# Substitutions in a minibinder modelled against Cas2

Target, the CRISPR-associated endonuclease Cas2 from Slackia: MGGALRCYLVCYDIADEKRLRKVHRIIKGYGIPWQYSFFFCRISRMDILQMKADLREAINGRDDQILVLDMGESLDDAVDSVDVLGRPLNKPDVDLVII

Starting binder, 80 residues: SEIEKLKKEIKKLLKEFKELAKKSDYFWYQIYLFMKKIIEKDLENLAKNPGGPEQLKFVIKILKKIIKKLKEKLKKKEKQ

A model of the two together, with the target as the first chain:
């Protein structure tokens, strides 16, 4: 029947206070902010896509990092996926072992 | 105290998260490192703020959910 709401946990490490305040303003429009580095929301897939776009514009791709964890339809569900905004996590690269 | 018990539980869960992430893959280990940094950086501030115990309980709930995910992932990996 209509689009399902999903639970998202947003964990962020923002290096600049001005950018941090902007990040806080963005997430406040989507749910209940936690103090400091955590934000939980229950929103649609379209809303999370918009929030990610807004966050990408607000952060510095070299200095900042945001993890967006898709927690599923309720907090009782297992974590579905994780997305990283900003500075990428260091990944093991079997293809980069060539050198 | 309640706060000290909650902080100890968080540290216990972070240890379990670490071990499961190490067994899972490099990506999950990097997620562990990121979350550990954030949680430990703010742990004292979370405990001191109004509503601190509820925030600590929420962190505990989140860690348990991640641990559940990793256990399920590892169980699936063992079947392959």
């Amino acid at each position: 029947m209509g689009g399902a709401l999903r639970c998202y946990l947003v964990c962020y490490d923002i290096a600049d206070e001005k950018r941090l305040r902007k990040v806080h303003r963005i997430i406040k429009g989507y749910g209940i902010p936690w103090q400091y580095s955590f934000f939980f929301c229950r929103i649609s897939r379209m809303d999370i896509l918009q929030m990610k776009a807004d966050l990408r514009e607000a952060i510095n791709g070299r200095d900042d990092q945001i993890l967006v964890l898709d927690m599923g339809e309720s907090l009782d569900d297992a974590v579905d996926s994780v997305d990283v905004l900003g500075r990428p996590l260091n990944k093991p690269d079997v293809d980069l072992v060539i050198i | 105290s309640e706060i000290e018990k909650l902080k100890k539980e968080i540290k216990k869960l972070l240890k379990e998260f670490k071990e499961l992430a190490k067994k899972s893959d490099y990506f999950w280990y990097q997620i562990y490192l990121f979350m550990k940094k954030i949680i430990e950086k703010d742990l004292e501030n979370l405990a001191k703020n109004p509503g601190g115990p509820e925030q600590l309980k929420f962190v505990i709930k989140i860690l348990k959910k991640i641990i559940k995910k990793l256990k399920e992932k590892l169980k699936k990996k063992e079947k392959q």

The site spans target strands bearing Leu9, Cys11, Asp13, Phe38, Phe40, Leu67 and Val82, along with loops that include Trp34 to Ser37 and Ser74 to Val79. The binder meets it with its second helix (positions 26 to 46 at the interface) and its third (55 to 69).

All structures and effects here come from comparing computer predictions, not from measurement. Each mutant is judged against the baseline, the best design so far. Substitutions are always in the binder.

## 1. Positions 31, 54 and 69

Changing isoleucine 31 to methionine, glutamate 54 to arginine and lysine 69 to glutamate is predicted to impair binding. Met31 trades target Leu67 for Leu69, and Arg54 reaches target Trp34. Glu69 loses the lysine's hydrogen bond to the target Val79 backbone, a possible cost, since a carboxylate cannot donate one. The starting design remains the baseline.

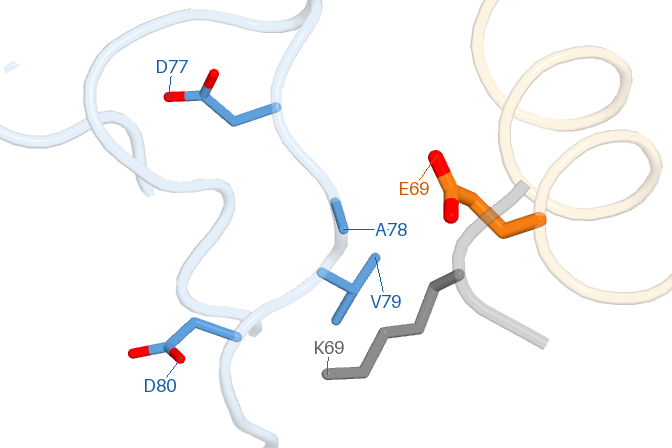
Lysine 69 to glutamate near target Ala78 and Val79, with the old side chain gray, the new one orange and target residues blue. Only one of the repeated predictions is pictured each time, with dashes for its possible hydrogen bonds; the text counts only contacts that most of the models share.

## 2. Positions 26 and 30

Tyrosine 26 to valine with glutamine 30 to arginine is expected to leave affinity about the same. The small valine gives up the ring's contacts with target Lys91 and Pro92, while Arg30 keeps target Leu89 and adds Asn90. Either the ring contributes little or the changes offset each other. Neither is kept.

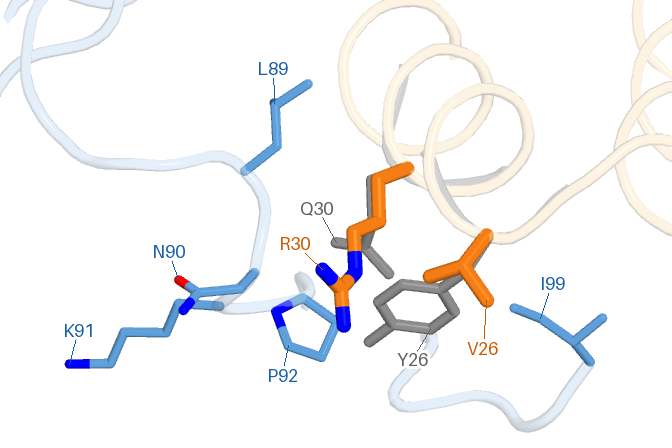
Tyrosine 26 to valine and glutamine 30 to arginine beside target Leu89 to Pro92.

## 3. Positions 31 and 46

Predicted binding hardly moves with isoleucine 31 to valine and leucine 46 to valine. Val31 holds target Leu67 but lets go of Val82, and Val46 no longer reaches target Tyr36. Both positions seem to tolerate a shorter hydrophobic side chain. The baseline stands.

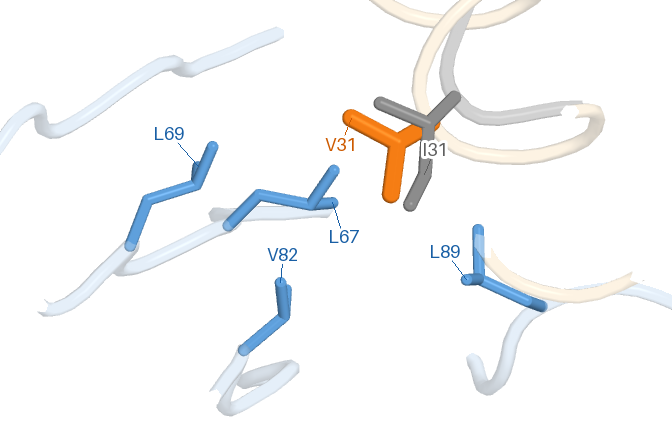
Isoleucine 31 to valine among target Leu67, Leu69 and Val82.

## 4. Positions 31, 35 and 55

Isoleucine 31 to tyrosine, methionine 35 to glutamate and glutamine 55 to leucine are expected to reduce affinity sharply and are dropped. The mutant cannot be placed reliably, so its contacts are unknown. Tyrosine may crowd target Leu67 and Val82, glutamate brings charge near the nonpolar target Leu9 and Phe38, and leucine removes a polar group beside target Trp34 and Gln35.

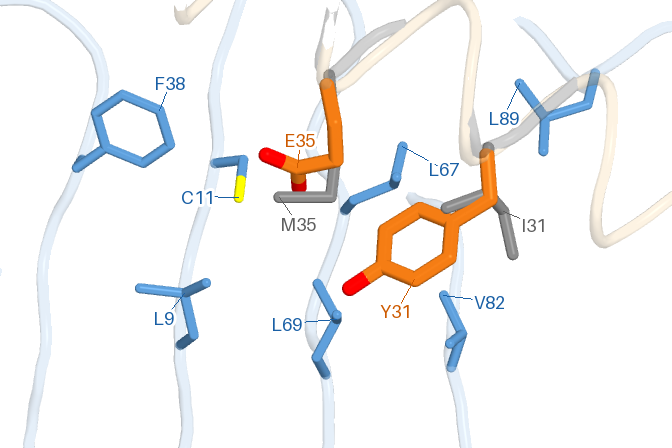
Isoleucine 31 to tyrosine and methionine 35 to glutamate, overlaid on the earlier pose near target Phe38, Leu67 and Val82.

## 5. Positions 58 and 61

With phenylalanine 58 to methionine and lysine 61 to aspartate, no clear change in binding is predicted. Met58 loses the ring's contacts with target Trp34 and Phe40, and Asp61 lacks the lysine's faint contact with target Leu75. The contacts do not explain why losing an aromatic cluster costs so little. The baseline is unchanged.

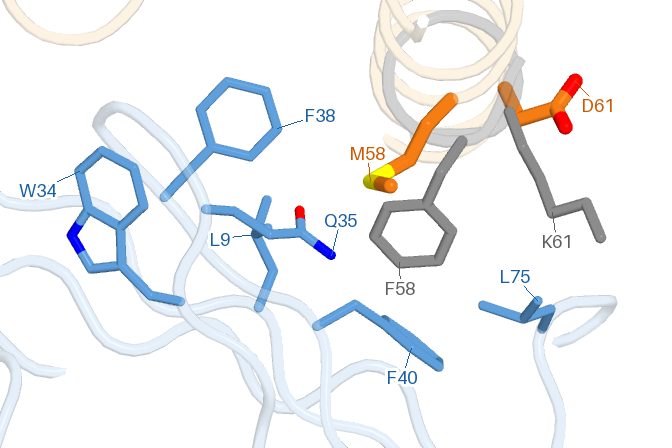
Phenylalanine 58 to methionine and lysine 61 to aspartate near target Trp34, Phe40 and Leu75.

## 6. Positions 31, 41 and 42

Isoleucine 31 to valine, lysine 41 to arginine and aspartate 42 to glutamate are together predicted to improve binding. Where the lysine only grazed target Asp13, Arg41 forms a salt bridge with it and a hydrogen bond to target Ser37. Glu42, one carbon longer than aspartate, keeps its own bond to Ser37 and lies against both that residue and target Tyr36.

Val31 again gives up target Val82. It brought no gain in mutant 3, so the polar pair is the likelier source, though neither member is tested alone. All three enter the baseline.

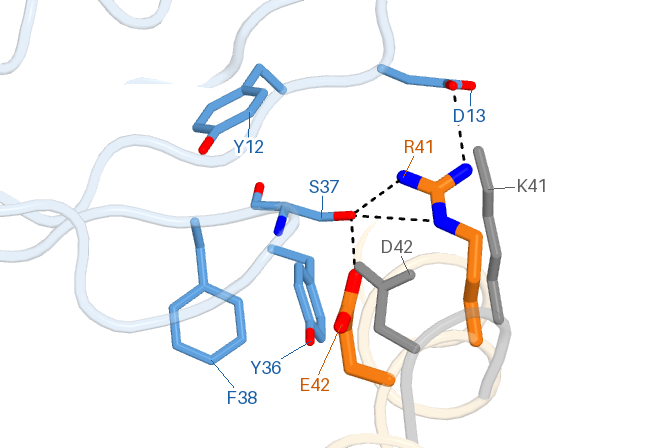
Lysine 41 to arginine and aspartate 42 to glutamate facing target Asp13, Tyr36 and Ser37.

## 7. Positions 38, 49 and 61

Expected affinity holds roughly level with isoleucine 38 to leucine, asparagine 49 to serine and lysine 61 to glutamate. Leu38 preserves contact with target Asp13, Ser37 and Phe38 and adds Cys11, suggesting that a similarly sized aliphatic residue fits. Ser49 brushes target Gln35 instead of Tyr36, and Glu61 loses target Leu75. None is carried forward.

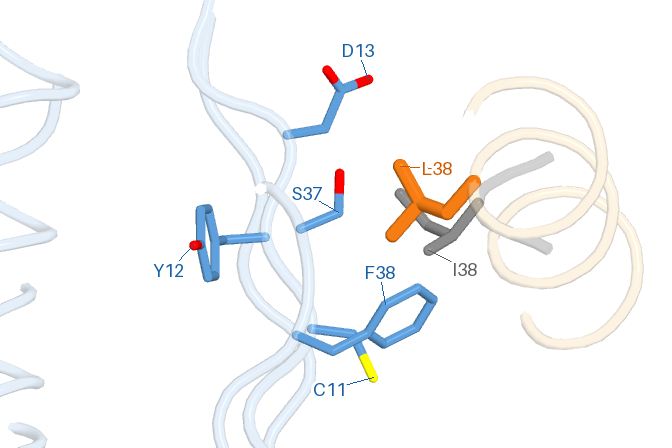
Isoleucine 38 to leucine against target Cys11, Asp13, Ser37 and Phe38.

## 8. Positions 38, 58 and 66

Isoleucine 38 to methionine, phenylalanine 58 to arginine and isoleucine 66 to leucine are predicted to impair binding severely and are discarded. The binder shifts on the target, and all three positions lose their steady contacts, including those of position 66 with target Leu69 and Val79. Since methionine was tolerated at 58, one possible cause is the arginine's charge among target Leu9, Trp34 and Phe40.

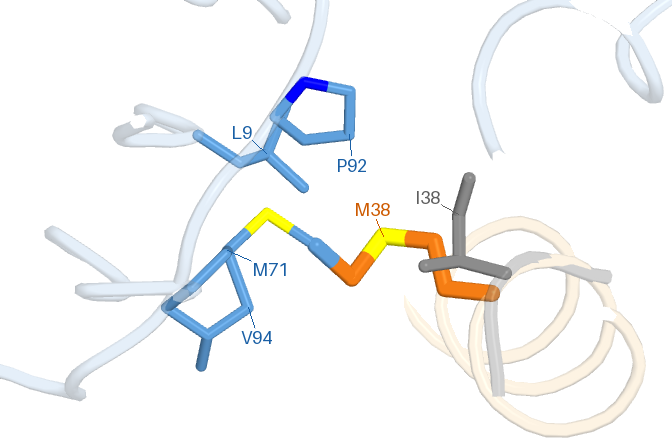
Isoleucine 38 to methionine, with the old binder overlaid on the new pose and target Leu9, Met71, Pro92 and Val94 drawn.

## 9. Positions 26 and 66

Tyrosine 26 to proline with isoleucine 66 to leucine is expected to enhance affinity greatly, and both join the baseline. Tyr26 had touched target Asn90, Lys91, Pro92 and Val97 and bonded to the Asn90 backbone, whereas Pro26 only skims Asn90. Leu66 meets target Leu69 and Val79 just as isoleucine did.

Elsewhere, binder Lys37, Ile38 and Glu42 gain contact with target Asp13, Cys11 and Gln35 respectively, while Arg41 loses its bond to target Ser37. These mixed changes do not readily explain so large a gain. Proline often suits the beginning of a helix and may help seat this one, but its effect is not isolated.

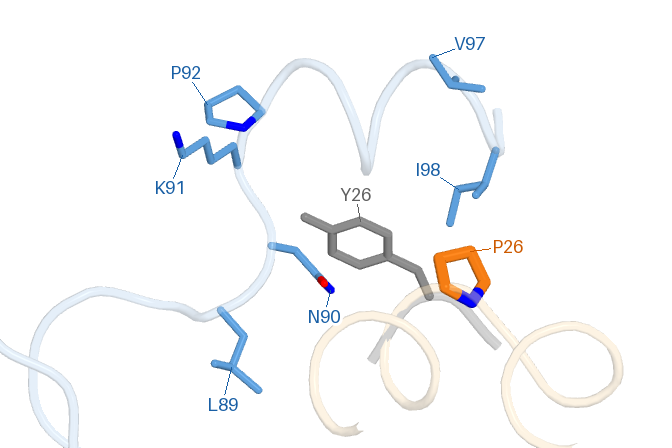
Tyrosine 26 to proline beside target Asn90, Lys91, Pro92 and Val97.

## 10. Positions 41 and 46

A large drop in affinity is expected from arginine 41 to glycine with leucine 46 to isoleucine, so neither is kept. Glycine removes the salt bridge to target Asp13 and tends to destabilize helices. Ile46 loses target Tyr36, but valine lost that contact with little effect in mutant 3, making position 41 the stronger suspect.

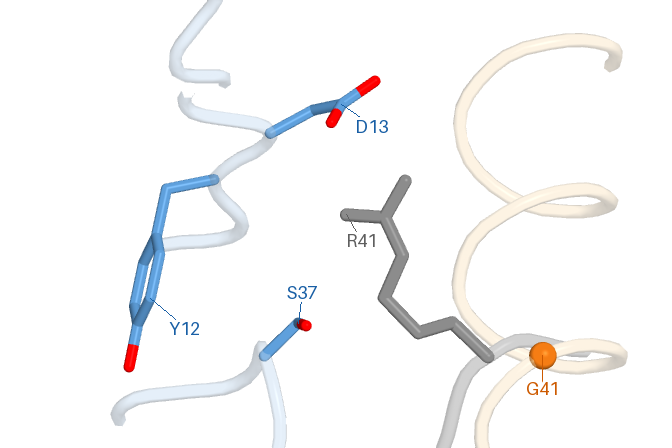
Arginine 41 to glycine opposite target Asp13 and Ser37.

## 11. Positions 42 and 58

Glutamate 42 to tyrosine with phenylalanine 58 to valine is predicted to impair binding. Tyr42 still touches target Gln35 and Tyr36 but lacks the glutamate's hydrogen bonds to the backbone of target Tyr36 and Ser37. Val58 retains target Trp34 while losing Leu9, Phe38 and Phe40. Either loss could matter, and the baseline stays.

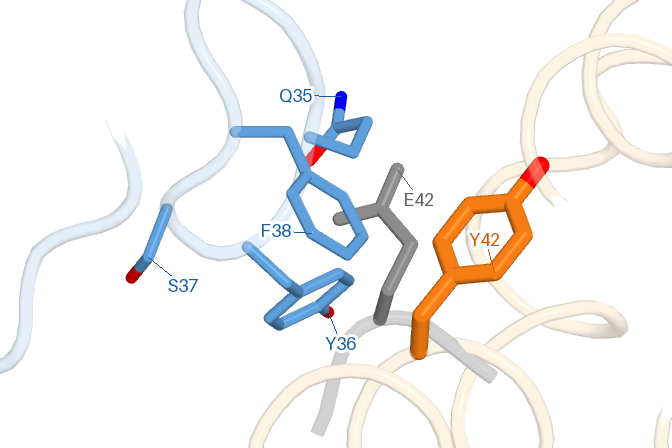
Glutamate 42 to tyrosine along target Gln35 to Phe38.

## 12. Positions 42 and 69

Returning glutamate 42 to aspartate while changing lysine 69 to isoleucine is predicted to impair binding markedly. The shorter Asp42 bonds to target Ser37 but misses Gln35, Phe38 and the Tyr36 backbone, suggesting that reach matters. Ile69 rests on target Ala78 and Val79, yet cannot make the lysine's hydrogen bond to the target Asp80 backbone. Both are set aside.

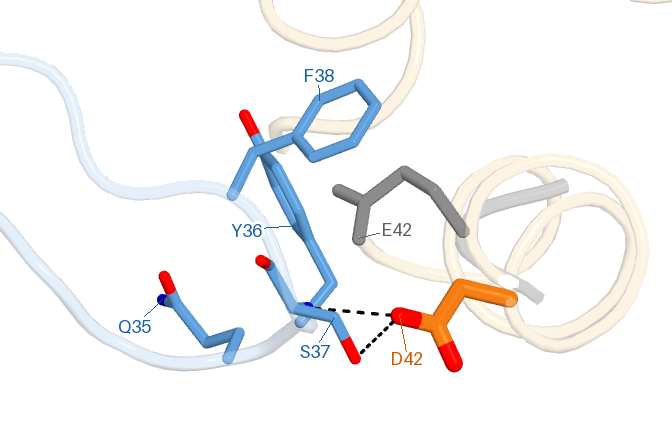
Glutamate 42 to aspartate next to target Tyr36 and Ser37.

## 13. Positions 34, 46 and 61

Phenylalanine 34 to histidine, leucine 46 to isoleucine and lysine 61 to tyrosine are expected to reduce affinity substantially and are not retained. Phe34 had covered target Cys11, Asp13, Gln65 and Leu67. His34 keeps the last two and bonds to the Cys11 backbone, but a smaller, polar ring may fill this spot poorly. Ile46 again loses target Tyr36, while Tyr61 maintains contact with target Leu75.

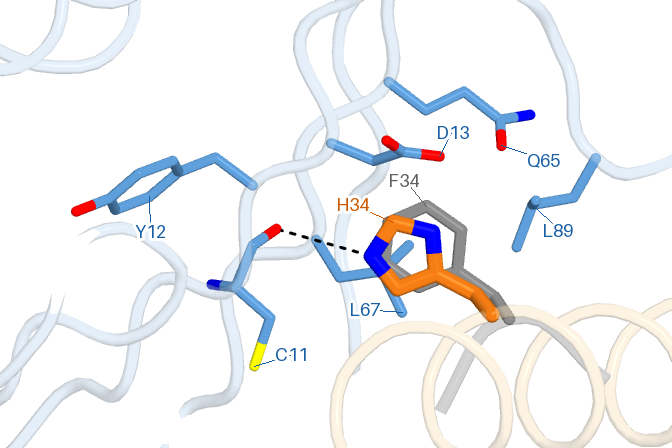
Phenylalanine 34 to histidine among target Cys11, Asp13, Gln65 and Leu67.

## 14. Positions 34, 54 and 72

Predicted binding falls steeply with phenylalanine 34 to tyrosine, glutamate 54 to glutamine and glutamate 72 to leucine, and the baseline holds. No dependable bound arrangement emerges. The two glutamates had only marginal contact with target Trp34 and Ala78, so suspicion falls on Tyr34, whose added hydroxyl may lack room or a bonding partner.

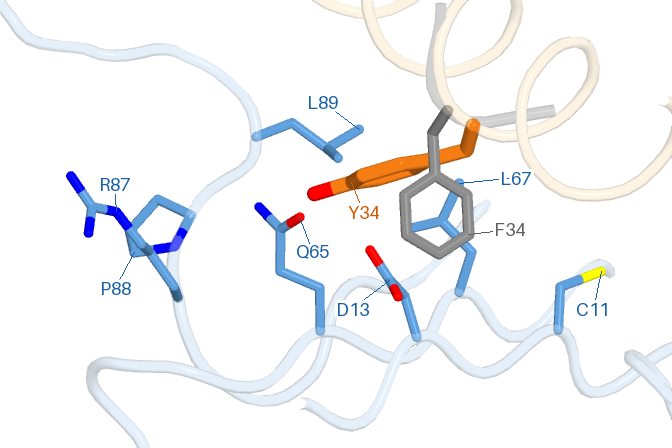
Phenylalanine 34 to tyrosine, overlaid on the earlier pose near target Cys11, Gln65 and Leu67.

## 15. Positions 38 and 42

Isoleucine 38 to phenylalanine with glutamate 42 to serine is expected to reduce affinity considerably. The new ring meets the same target residues, Cys11, Ser37 and Phe38, though its bulk could strain the fit. Ser42 appears too short to reach the target loop properly and loses the backbone hydrogen bonds. Neither goes forward.

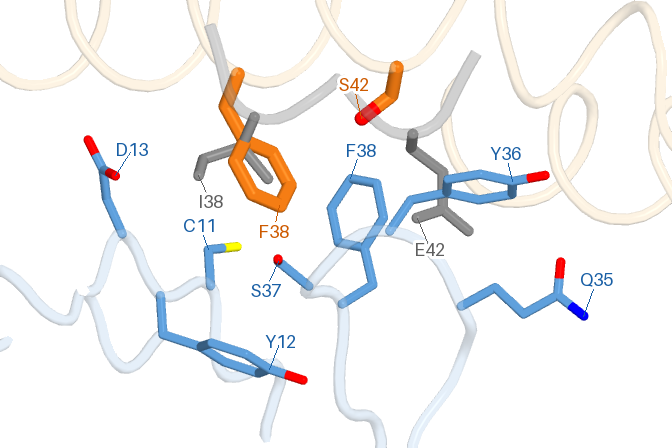
Isoleucine 38 to phenylalanine and glutamate 42 to serine near target Cys11, Tyr36, Ser37 and Phe38.

## 16. Positions 28 and 42

For tryptophan 28 to tyrosine with glutamate 42 to arginine, the prediction is much weaker binding. Tyr28 still contacts target Val82. Arg42 bonds to target Ser37 but loses the glutamate's broader hold on the loop, plausibly because arginine cannot accept hydrogen bonds from backbone amides. Binder Lys37 also comes close to the like-charged target Arg87. The baseline is retained.

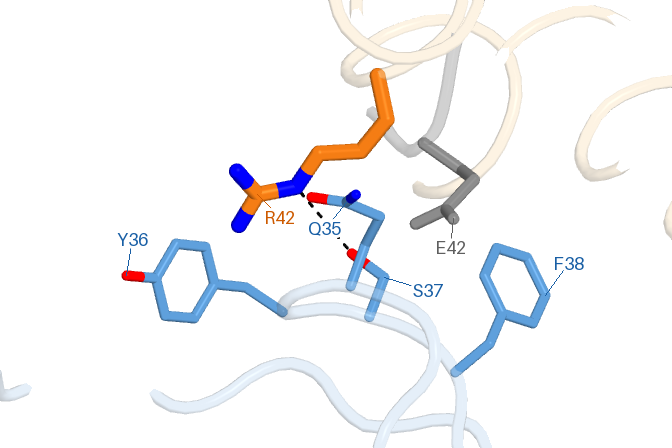
Glutamate 42 to arginine beside target Gln35 to Phe38.

## What the predictions favor

Mutant 9 is the best design overall, with a confidently modelled interface and far better predicted binding than the start. It carries Pro26, Val31, Arg41, Glu42 and Leu66.

Final binder: SEIEKLKKEIKKLLKEFKELAKKSDPFWYQVYLFMKKIIERELENLAKNPGGPEQLKFVIKILKKLIKKLKEKLKKKEKQ

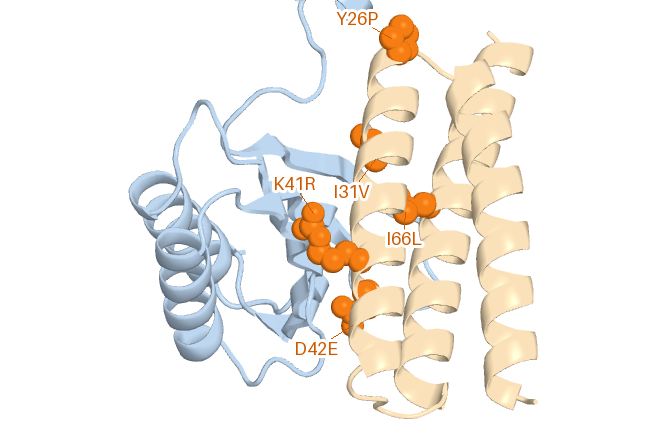
The final complex, with the target pale blue, the binder pale orange and side chains that differ from the start as orange spheres.

Because substitutions come in groups, each preference is an inference. The predictions favor a hydrophobic center on the binder's second helix: phenylalanine at 34 over target Cys11 and Leu67, isoleucine or leucine at 38, and a compact aliphatic residue at 31. Beside it, they favor arginine at 41 to pair with target Asp13, and glutamate at 42 to reach the backbone of target Tyr36 and Ser37.

On the third helix, they favor a large nonpolar residue at 58 near target Trp34 and Phe40, and lysine at 69 to bond with the target backbone. Proline at 26 and leucine at 66 are favored as a pair. The choices to avoid, each seen only in mutants predicted to bind less well, are polar rings at 31 or 34, charge at 35 or 58, glycine at 41, and replacements for Glu42 or Lys69.